An isoleucine on a β-strand, flanked by aromatic and basic side chains, marks this site on the ribonuclease P protein component of a Bacillota bacterium. The binder is a nanobody. All structures and binding outcomes here are computed predictions, with no measurements behind them.

Target: MKREQRLTRREDFRRVYRNGSIKFGRYLVVHLLPVTDGSTKVGISVSKKVGNAVVRNRVKRRLREIVRLNWEQLPERHYVVFGAKAKSRYASHQQLQADFHQLLKV

Starting nanobody: QVQLQESGGGLVQPGGSLRLSCAASGFTLRYYAMRWYRQAPGEEREFVAFIIDDDDFINYADSVKGRFTISRDNGKNTLYLQMNSLKPEDTAVYFCVAQGSGEPPSWGQGTQVTVSS

Computed backbone of the complex, before any changes:
Amino acid sequence: MKREQRLTRREDFRRVYRNGSIKFGRYLVVHLLPVTDGSTKVGISVSKKVGNAVVRNRVKRRLREIVRLNWEQLPERHYVVFGAKAKSRYASHQQLQADFHQLLKV
Amino acid sequence: QVQLQESGGGLVQPGGSLRLSCAASGFTLRYYAMRWYRQAPGEEREFVAFIIDDDDFINYADSVKGRFTISRDNGKNTLYLQMNSLKPEDTAVYFCVAQGSGEPPSWGQGTQVTVSS
């Protein structure tokens, strides 16, 4: 993901959690917040239940790659936060990718 | 259909505690994003707390952080809000809100909390 595509501010994550719509997958959850004053940005949060920092960073890297390769599936002018659930520790790349596509289906 | 019934509101002195409950029916609470909102007279509805599934995705408004605790009991299909160190500015109608995957939010009827000496 490009730097300008990343949601990085703590307050922006809070806006998305508080006001966004939500979709549940097997491994992931997605929060979606329409924004009028910006382009689409993506944040990634990994549950502490996934594992230690090494395991969580691995899951985070996999999600960043999936987002990068599938950017066109994201809605325009949204703040989008993916949450990786505990089961994502054991998910293959293909399983995470399938969950990603299902969550972003219109 | 999603049905939400709040209870546990009442009159309490400053510094006191209350525990709100929200009994859910028509859905399995575990698979929903659950929130508490409040609305004081003449004010807009204000976010209080949010909980999603058992993976510790919990968030609080800054005004209640450290004083309020959101929790749920999936076996009883019930959402809770433990409110400690209550202040007069916490006086409001408190709403339980449920939002399923890809669905609009469903609101309970609300329960009145009044903090006054």
């Amino acid at each position: 993901m490009k730097r300008e595509q990343r949601l990085t501010r703590r307050e922006d994550f809070r806006r998305v959690y508080r006001n966004g719509s939500i979709k549940f997958g097997r491994y992931l959850v997605v929060h979606l917040l329409p924004v009028t004053d910006g382009s689409t940005k993506v944040g990634i949060s990994v549950s502490k239940k996934v594992g230690n920092a090494v395991v969580r960073n691995r899951v985070k890297r996999r999600l960043r790659e999936i987002v990068r390769l599938n950017w066109e599936q994201l809605p325009e002018r949204h703040y989008v936060v993916f949450g990786a659930k505990a089961k994502s520790r054991y998910a293959s790349h293909q399983q995470l990718q399938a969950d990603f596509h299902q969550l972003l289906k219109v | 259909q999603v049905q939400l019934q709040e209870s546990g509101g009442g009159l309490v002195q400053p510094g006191g505690s209350l525990r709100l409950s929200c009994a859910a029916s028509g859905f399995t609470l575990r698979y929903y994003a659950m929130r508490w909102y409040r609305q004081a007279p003449g004010e807009e509805r204000e976010f209080v707390a949010f909980i999603i599934d058992d993976d510790d995705f919990i968030n609080y408004a800054d005004s209640v952080k450290g004083r309020f605790t959101i929790s749920r009991d999936n076996g009883k299909n019930t959402l809770y809000l433990q409110m400690n160190s209550l202040k007069p500015e916490d006086t409001a109608v408190y709403f339980c809100v449920a939002q399923g995957s890809g669905e609009p939010p469903s609101w309970g009827q609300g329960t009145q909390v009044t903090v006054s000496s």

Numbering runs sequentially along each chain, not by an antibody scheme. The isoleucine is target Ile22, initially covered by binder Ala33, Ile52 and Gln99. Edited residues always belong to the binder, and the residues they touch to the target.

## Variant 1

The edits are Phe57 to Tyr and Asn59 to Tyr in CDR2, and Gln99 to Glu in CDR3. Phe57 rests on target Ser47 and Gly83, Asn59 grazes Arg14, Tyr17 and Arg18, and Gln99 lies against Ile22. The variant is predicted to bind much better and becomes the best design so far.

Tyr57 covers Val29, His31 and Gly83, Tyr59 meets Tyr17, and Glu99 adds a hydrogen bond to the Ile22 backbone. Binder Asp53 gains a salt bridge with Lys85, while hydrogen bonds to target Tyr17 and Lys49 disappear. Broader aromatic packing and added negative charge plausibly suit this basic site, though no edit can be credited alone.

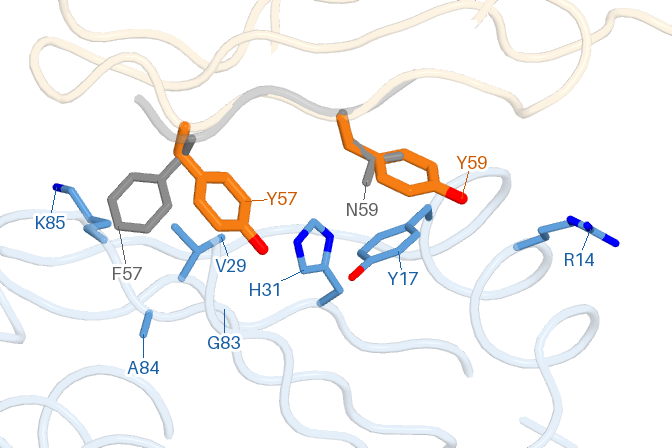
Phe57 to Tyr and Asn59 to Tyr near target Tyr17, Val29 and His31, with old side chains gray, new ones orange and target residues blue. Throughout, dashed lines are the polar contacts of just the one model drawn; the text goes by what most predictions agree on, which may be fewer bonds.

## Variant 2

Asp53 to Ile changes the partner of target Lys85, and Gly100 to Ala changes a residue that brushes Ile22 and Phe24. Predicted binding is much worse. Ile53 finds no stable contact and Ala100 only grazes Ile22, making the lost salt bridge the likelier cause.

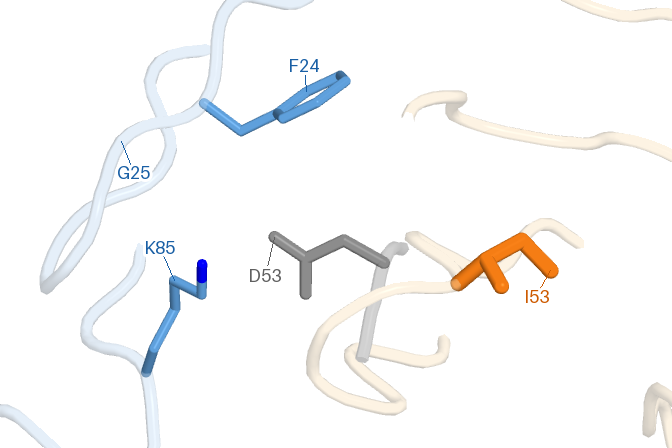
Asp53 to Ile beside target Phe24 and Lys85.

## Variant 3

Asp53 to Arg and Tyr57 to Thr replace the side chains that pair with Lys85 and cover Val29, His31 and Gly83. This variant is predicted to bind far worse. It cannot be placed reliably, but repulsion from Lys85 and the missing ring are plausible causes.

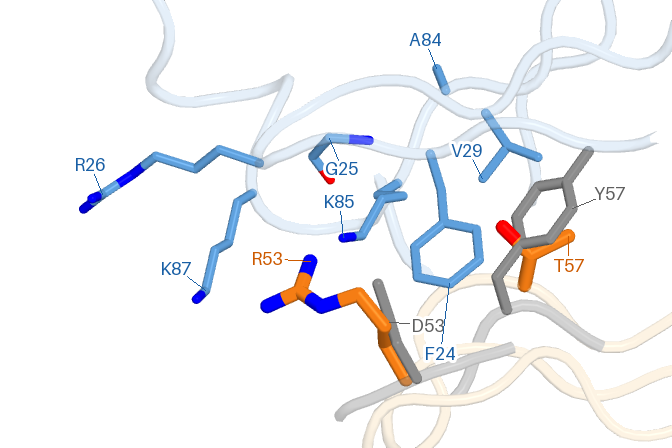
Tyr57 to Thr and Asp53 to Arg, laid onto the earlier pose near target Val29 and Lys85.

## Variant 4

Asp56 to Trp alters a residue skimming Lys49, and Tyr59 to Leu one resting on Tyr17. The pair is predicted to bind much worse. Trp56 reaches Gly83 and Leu59 still meets Tyr17, but binder Asp53 loses its salt bridge. Accommodating the bulky indole may disturb the loop.

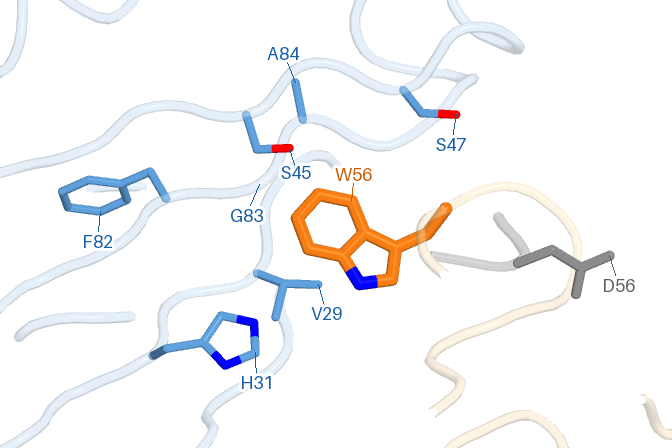
Asp56 to Trp near target Ser47 and Gly83.

## Variant 5

The edits are Tyr31 to Arg, Arg35 to Gln and Tyr59 to Phe. Tyr31 grazes Phe24, Arg35 hydrogen-bonds to the Gly20 backbone, and Tyr59 contacts Tyr17. Binding is predicted to be worse.

Arg31 and Phe59 keep similar contacts, but Gln35 loses the hydrogen bond, perhaps because it is too short. Binder Ile52 also comes away from Ile22.

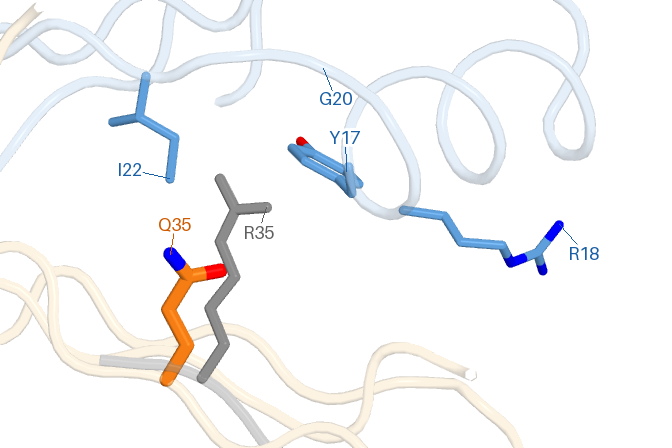
Arg35 to Gln beside target Gly20 and Ile22.

## Variant 6

Ile52 to Pro, Asp53 to Tyr and Asp56 to Gly all fall in CDR2. Ile52 sits against Ile22, Phe24 and Val29, Asp53 pairs with Lys85, and Asp56 brushes Lys49. The prediction is for far worse binding. No dependable pose emerges; proline and glycine may reshape a loop that also loses acidic groups.

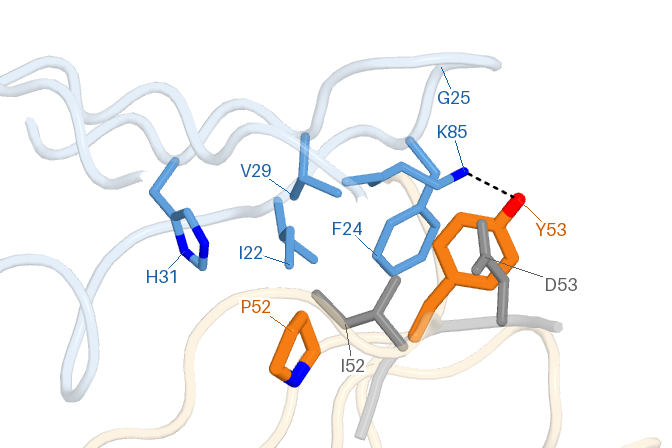
Asp53 to Tyr and Ile52 to Pro near target Phe24, Val29 and Lys85.

## Variant 7

Arg35 to Tyr, Asp56 to Asn and Tyr59 to Phe affect the Gly20 hydrogen bond, a light touch on Lys49 and the packing against Tyr17, respectively. The variant is predicted to bind much worse. Asn56 and Phe59 preserve their contacts, whereas Tyr35 only grazes Ile22. Losing arginine's hydrogen bond is again a suspect, although Phe59 is also shared with variant 5.

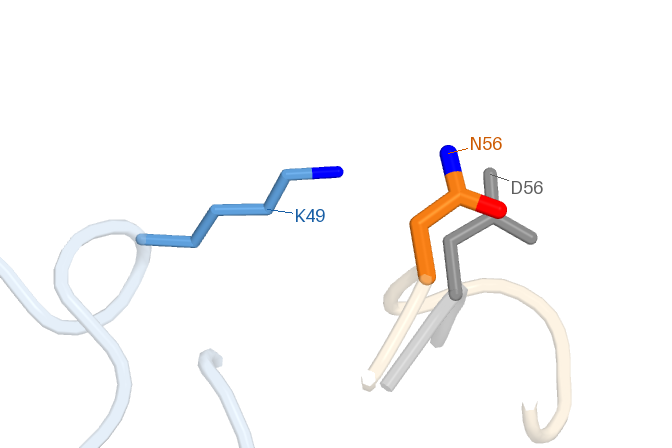
Asp56 to Asn beside target Lys49.

## Variant 8

Tyr31 to Phe and Glu103 to Gln, at positions with little or no contact, accompany Ile52 to Phe on the hydrophobic patch of target Ile22, Phe24 and Val29. Modelled binding is far worse.

Phe52 keeps Phe24 and Val29 but leaves Ile22. Binder Phe50 loses Tyr17 and binder Tyr57 loses Gly83, suggesting that the larger ring crowds its neighbours.

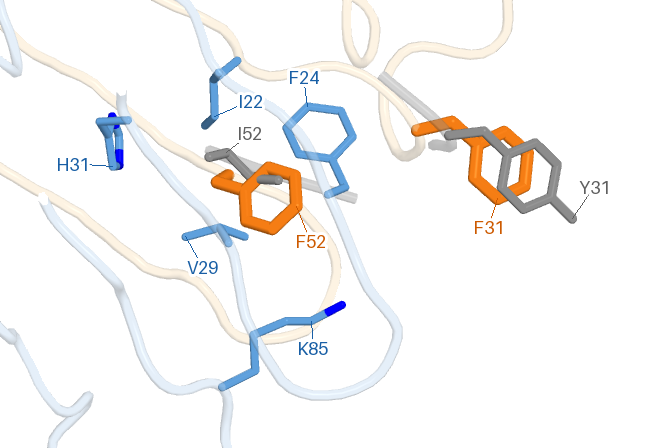
Ile52 to Phe and Tyr31 to Phe near target Ile22, Phe24 and Val29.

## Variant 9

Ala33 to Glu in CDR1 joins the reversions Tyr59 to Asn and Glu99 to Gln. Ala33 and Glu99 both contact Ile22, and Tyr59 lies on Tyr17. This combination is predicted to bind much worse. Its placement is uncertain, but burying a charge against Ile22 would probably be costly.

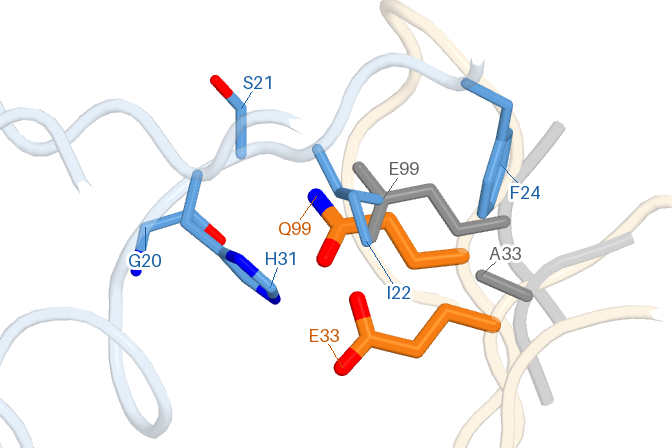
Glu99 to Gln and Ala33 to Glu around target Ile22.

## Variant 10

Ala33 to Met, Phe50 to Val and Asp53 to Val change the residues facing Ile22, the Tyr17 and His31 rings, and Lys85, respectively. Much worse binding is predicted.

Met33 stays on Ile22 and Val53 reaches Phe24, but the salt bridge is gone, Val50 hardly reaches Tyr17, and target Val29 loses its packing. New contacts elsewhere with target Ser45 and the Tyr17 backbone apparently cannot compensate.

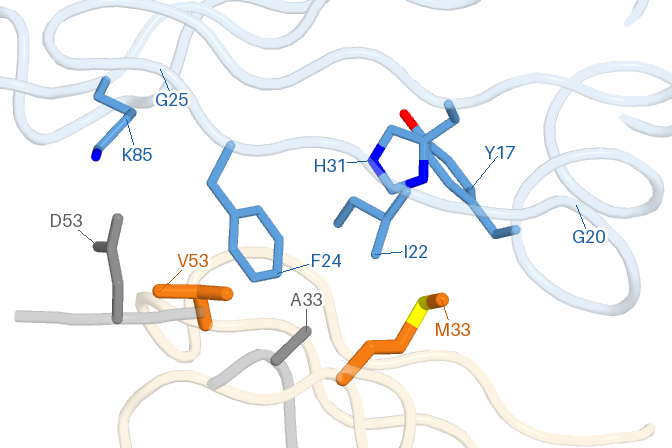
Ala33 to Met and Asp53 to Val near target Ile22, Phe24 and Lys85.

## Variant 11

Ala33 to Ile, Phe50 to Gln and Asp53 to Val revisit the same contacts with Ile22, Tyr17, His31 and Lys85. The result is again predicted to bind far worse. Without a trustworthy pose, the missing ring and charge remain tentative explanations.

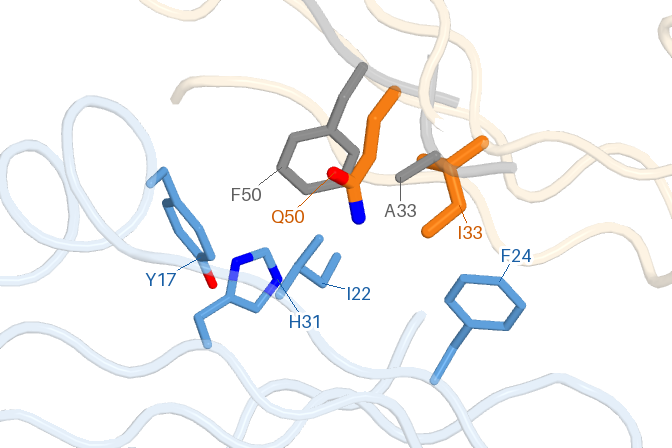
Ala33 to Ile and Phe50 to Gln near target Tyr17, Ile22 and His31.

## Variant 12

The edits are Ala33 to Gly, Asp53 to Arg and Tyr57 to Trp. Ala33 touches Ile22, Asp53 pairs with Lys85, and Tyr57 spans Val29, His31 and Gly83. Predicted binding is much worse.

Gly33 only brushes Phe24, Arg53 leans on Phe24, and Trp57 lies over Ser45 and Gly83. These contacts seem poor substitutes for the earlier packing and salt bridge.

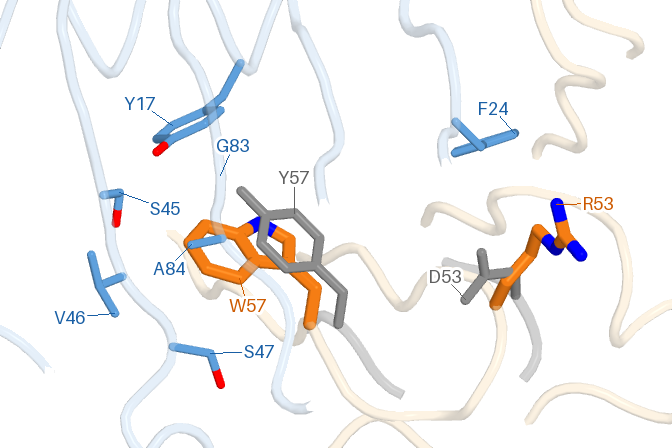
Tyr57 to Trp and Asp53 to Arg near target Phe24, Ser45 and Gly83.

## Variant 13

Tyr31 to Met changes a residue grazing Phe24, and Ile52 to Val shortens the side chain on Ile22, Phe24 and Val29. The variant is predicted to bind better and replaces variant 1 as the best design so far.

Met31 remains peripheral. Val52 gives up Val29 but holds Ile22 and Phe24, and binder Phe50 now reaches Ile22. The smaller valine may let its neighbours settle closer, though a contribution from Met31 cannot be excluded.

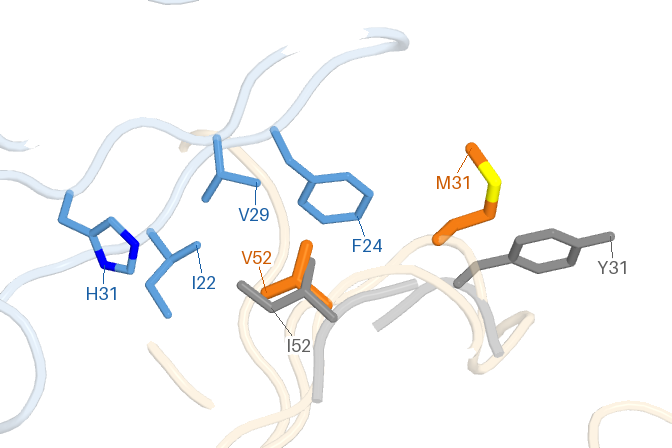
Ile52 to Val and Tyr31 to Met near target Ile22, Phe24 and Val29.

## Variant 14

Met31 to Leu comes with Phe50 to Val and Tyr57 to Val. Met31 skims Phe24, Phe50 contacts Tyr17, Ile22 and His31, and Tyr57 covers Val29, His31 and Gly83 while hydrogen-bonding to His31. Against the best design so far, the variant is predicted to bind far worse.

Leu31 still skims Phe24, Val50 only grazes Tyr17, and Val57 moves onto Tyr17. The nanobody shifts, gaining some contacts but losing hydrogen bonds to the target backbone at Arg18 and Ile22. Valines probably cannot fill the space the rings leave.

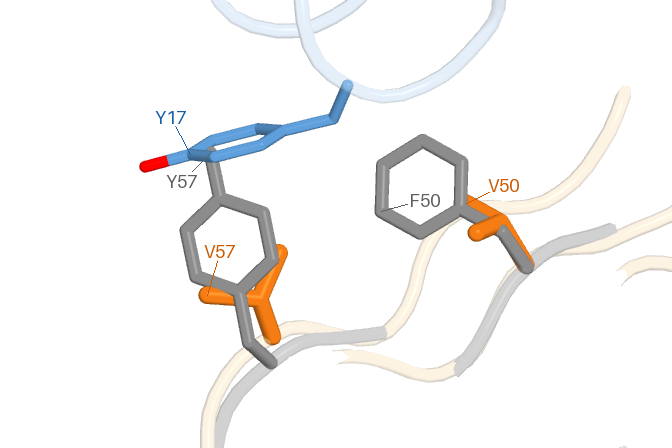
Tyr57 to Val and Phe50 to Val beside target Tyr17.

## Variant 15

Arg30 to Ser and Tyr32 to Trp change CDR1 residues that lightly touch Phe24. This pair is predicted to bind worse. Ser30 has no lasting contact and Trp32 still only brushes Phe24, so the contacts do not explain the decline.

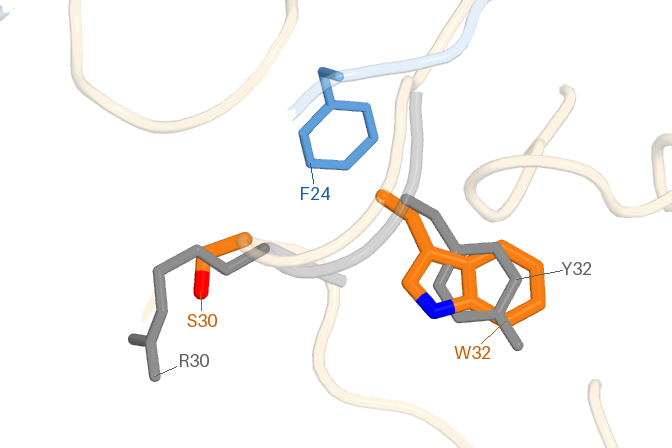
Tyr32 to Trp and Arg30 to Ser near target Phe24.

## Variant 16

The edits are Ala33 to Leu, Tyr59 to Asn and Glu99 to Gln. Ala33 meets Ile22, Tyr59 meets Tyr17, and Glu99 rests on Ser21 and hydrogen-bonds to the Ile22 backbone. Binding is predicted to be much worse.

Leu33 touches Ile22 and Phe24, Asn59 keeps Tyr17, and Gln99 touches Ile22 without the hydrogen bond. Although contacts form elsewhere, binder Arg35 and Phe50 both leave Ile22, possibly displaced by leucine.

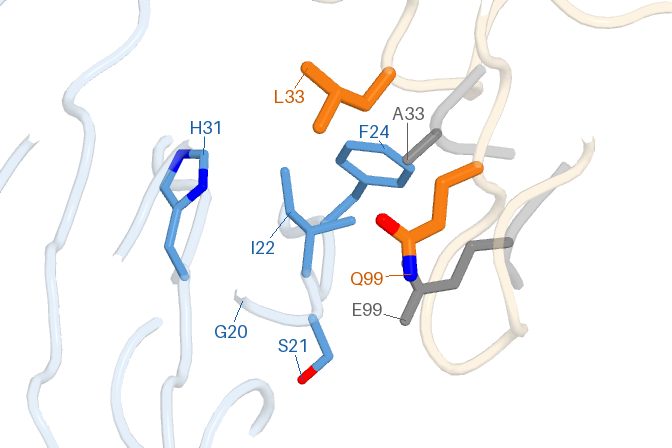
Glu99 to Gln and Ala33 to Leu near target Ser21, Ile22 and Phe24.

## What the target favors

The best design overall is variant 13, predicted to bind far better than the start. It carries Tyr31 to Met, Ile52 to Val, Phe57 to Tyr, Asn59 to Tyr and Gln99 to Glu.

Final nanobody: QVQLQESGGGLVQPGGSLRLSCAASGFTLRMYAMRWYRQAPGEEREFVAFIVDDDDYIYYADSVKGRFTISRDNGKNTLYLQMNSLKPEDTAVYFCVAEGSGEPPSWGQGTQVTVSS

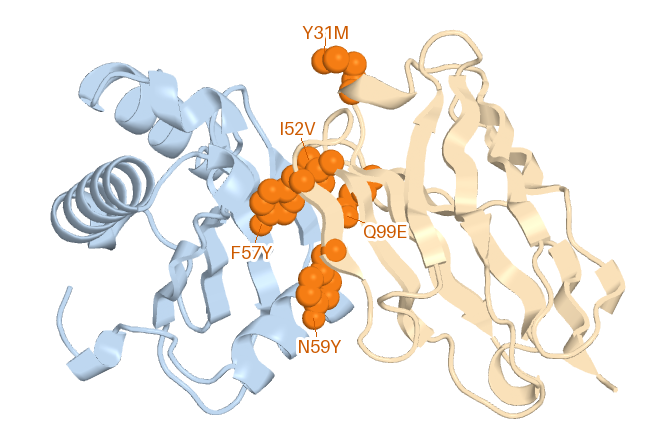
The final complex, with the target pale blue, the binder pale orange and side chains that differ from the start as orange spheres.

Because edits always come in groups, preferences at single positions are inferences. The predictions favor compact nonpolar side chains, binder Ala33 and Val52, against target Ile22. Beside them they favor aromatic Phe50, Tyr57 and Tyr59, which together cover target Tyr17, Val29, His31 and Gly83.

Around this core, the favored design bonds to the target backbone through Arg35, Tyr37 and Glu99, and pairs acidic Asp53 and Asp62 with target Lys85 and Arg14. The predictions argue against removing the charge at binder position 53, replacing Arg35 or Ala33, putting phenylalanine or proline at 52, or trading the rings at 50 and 57 for smaller side chains.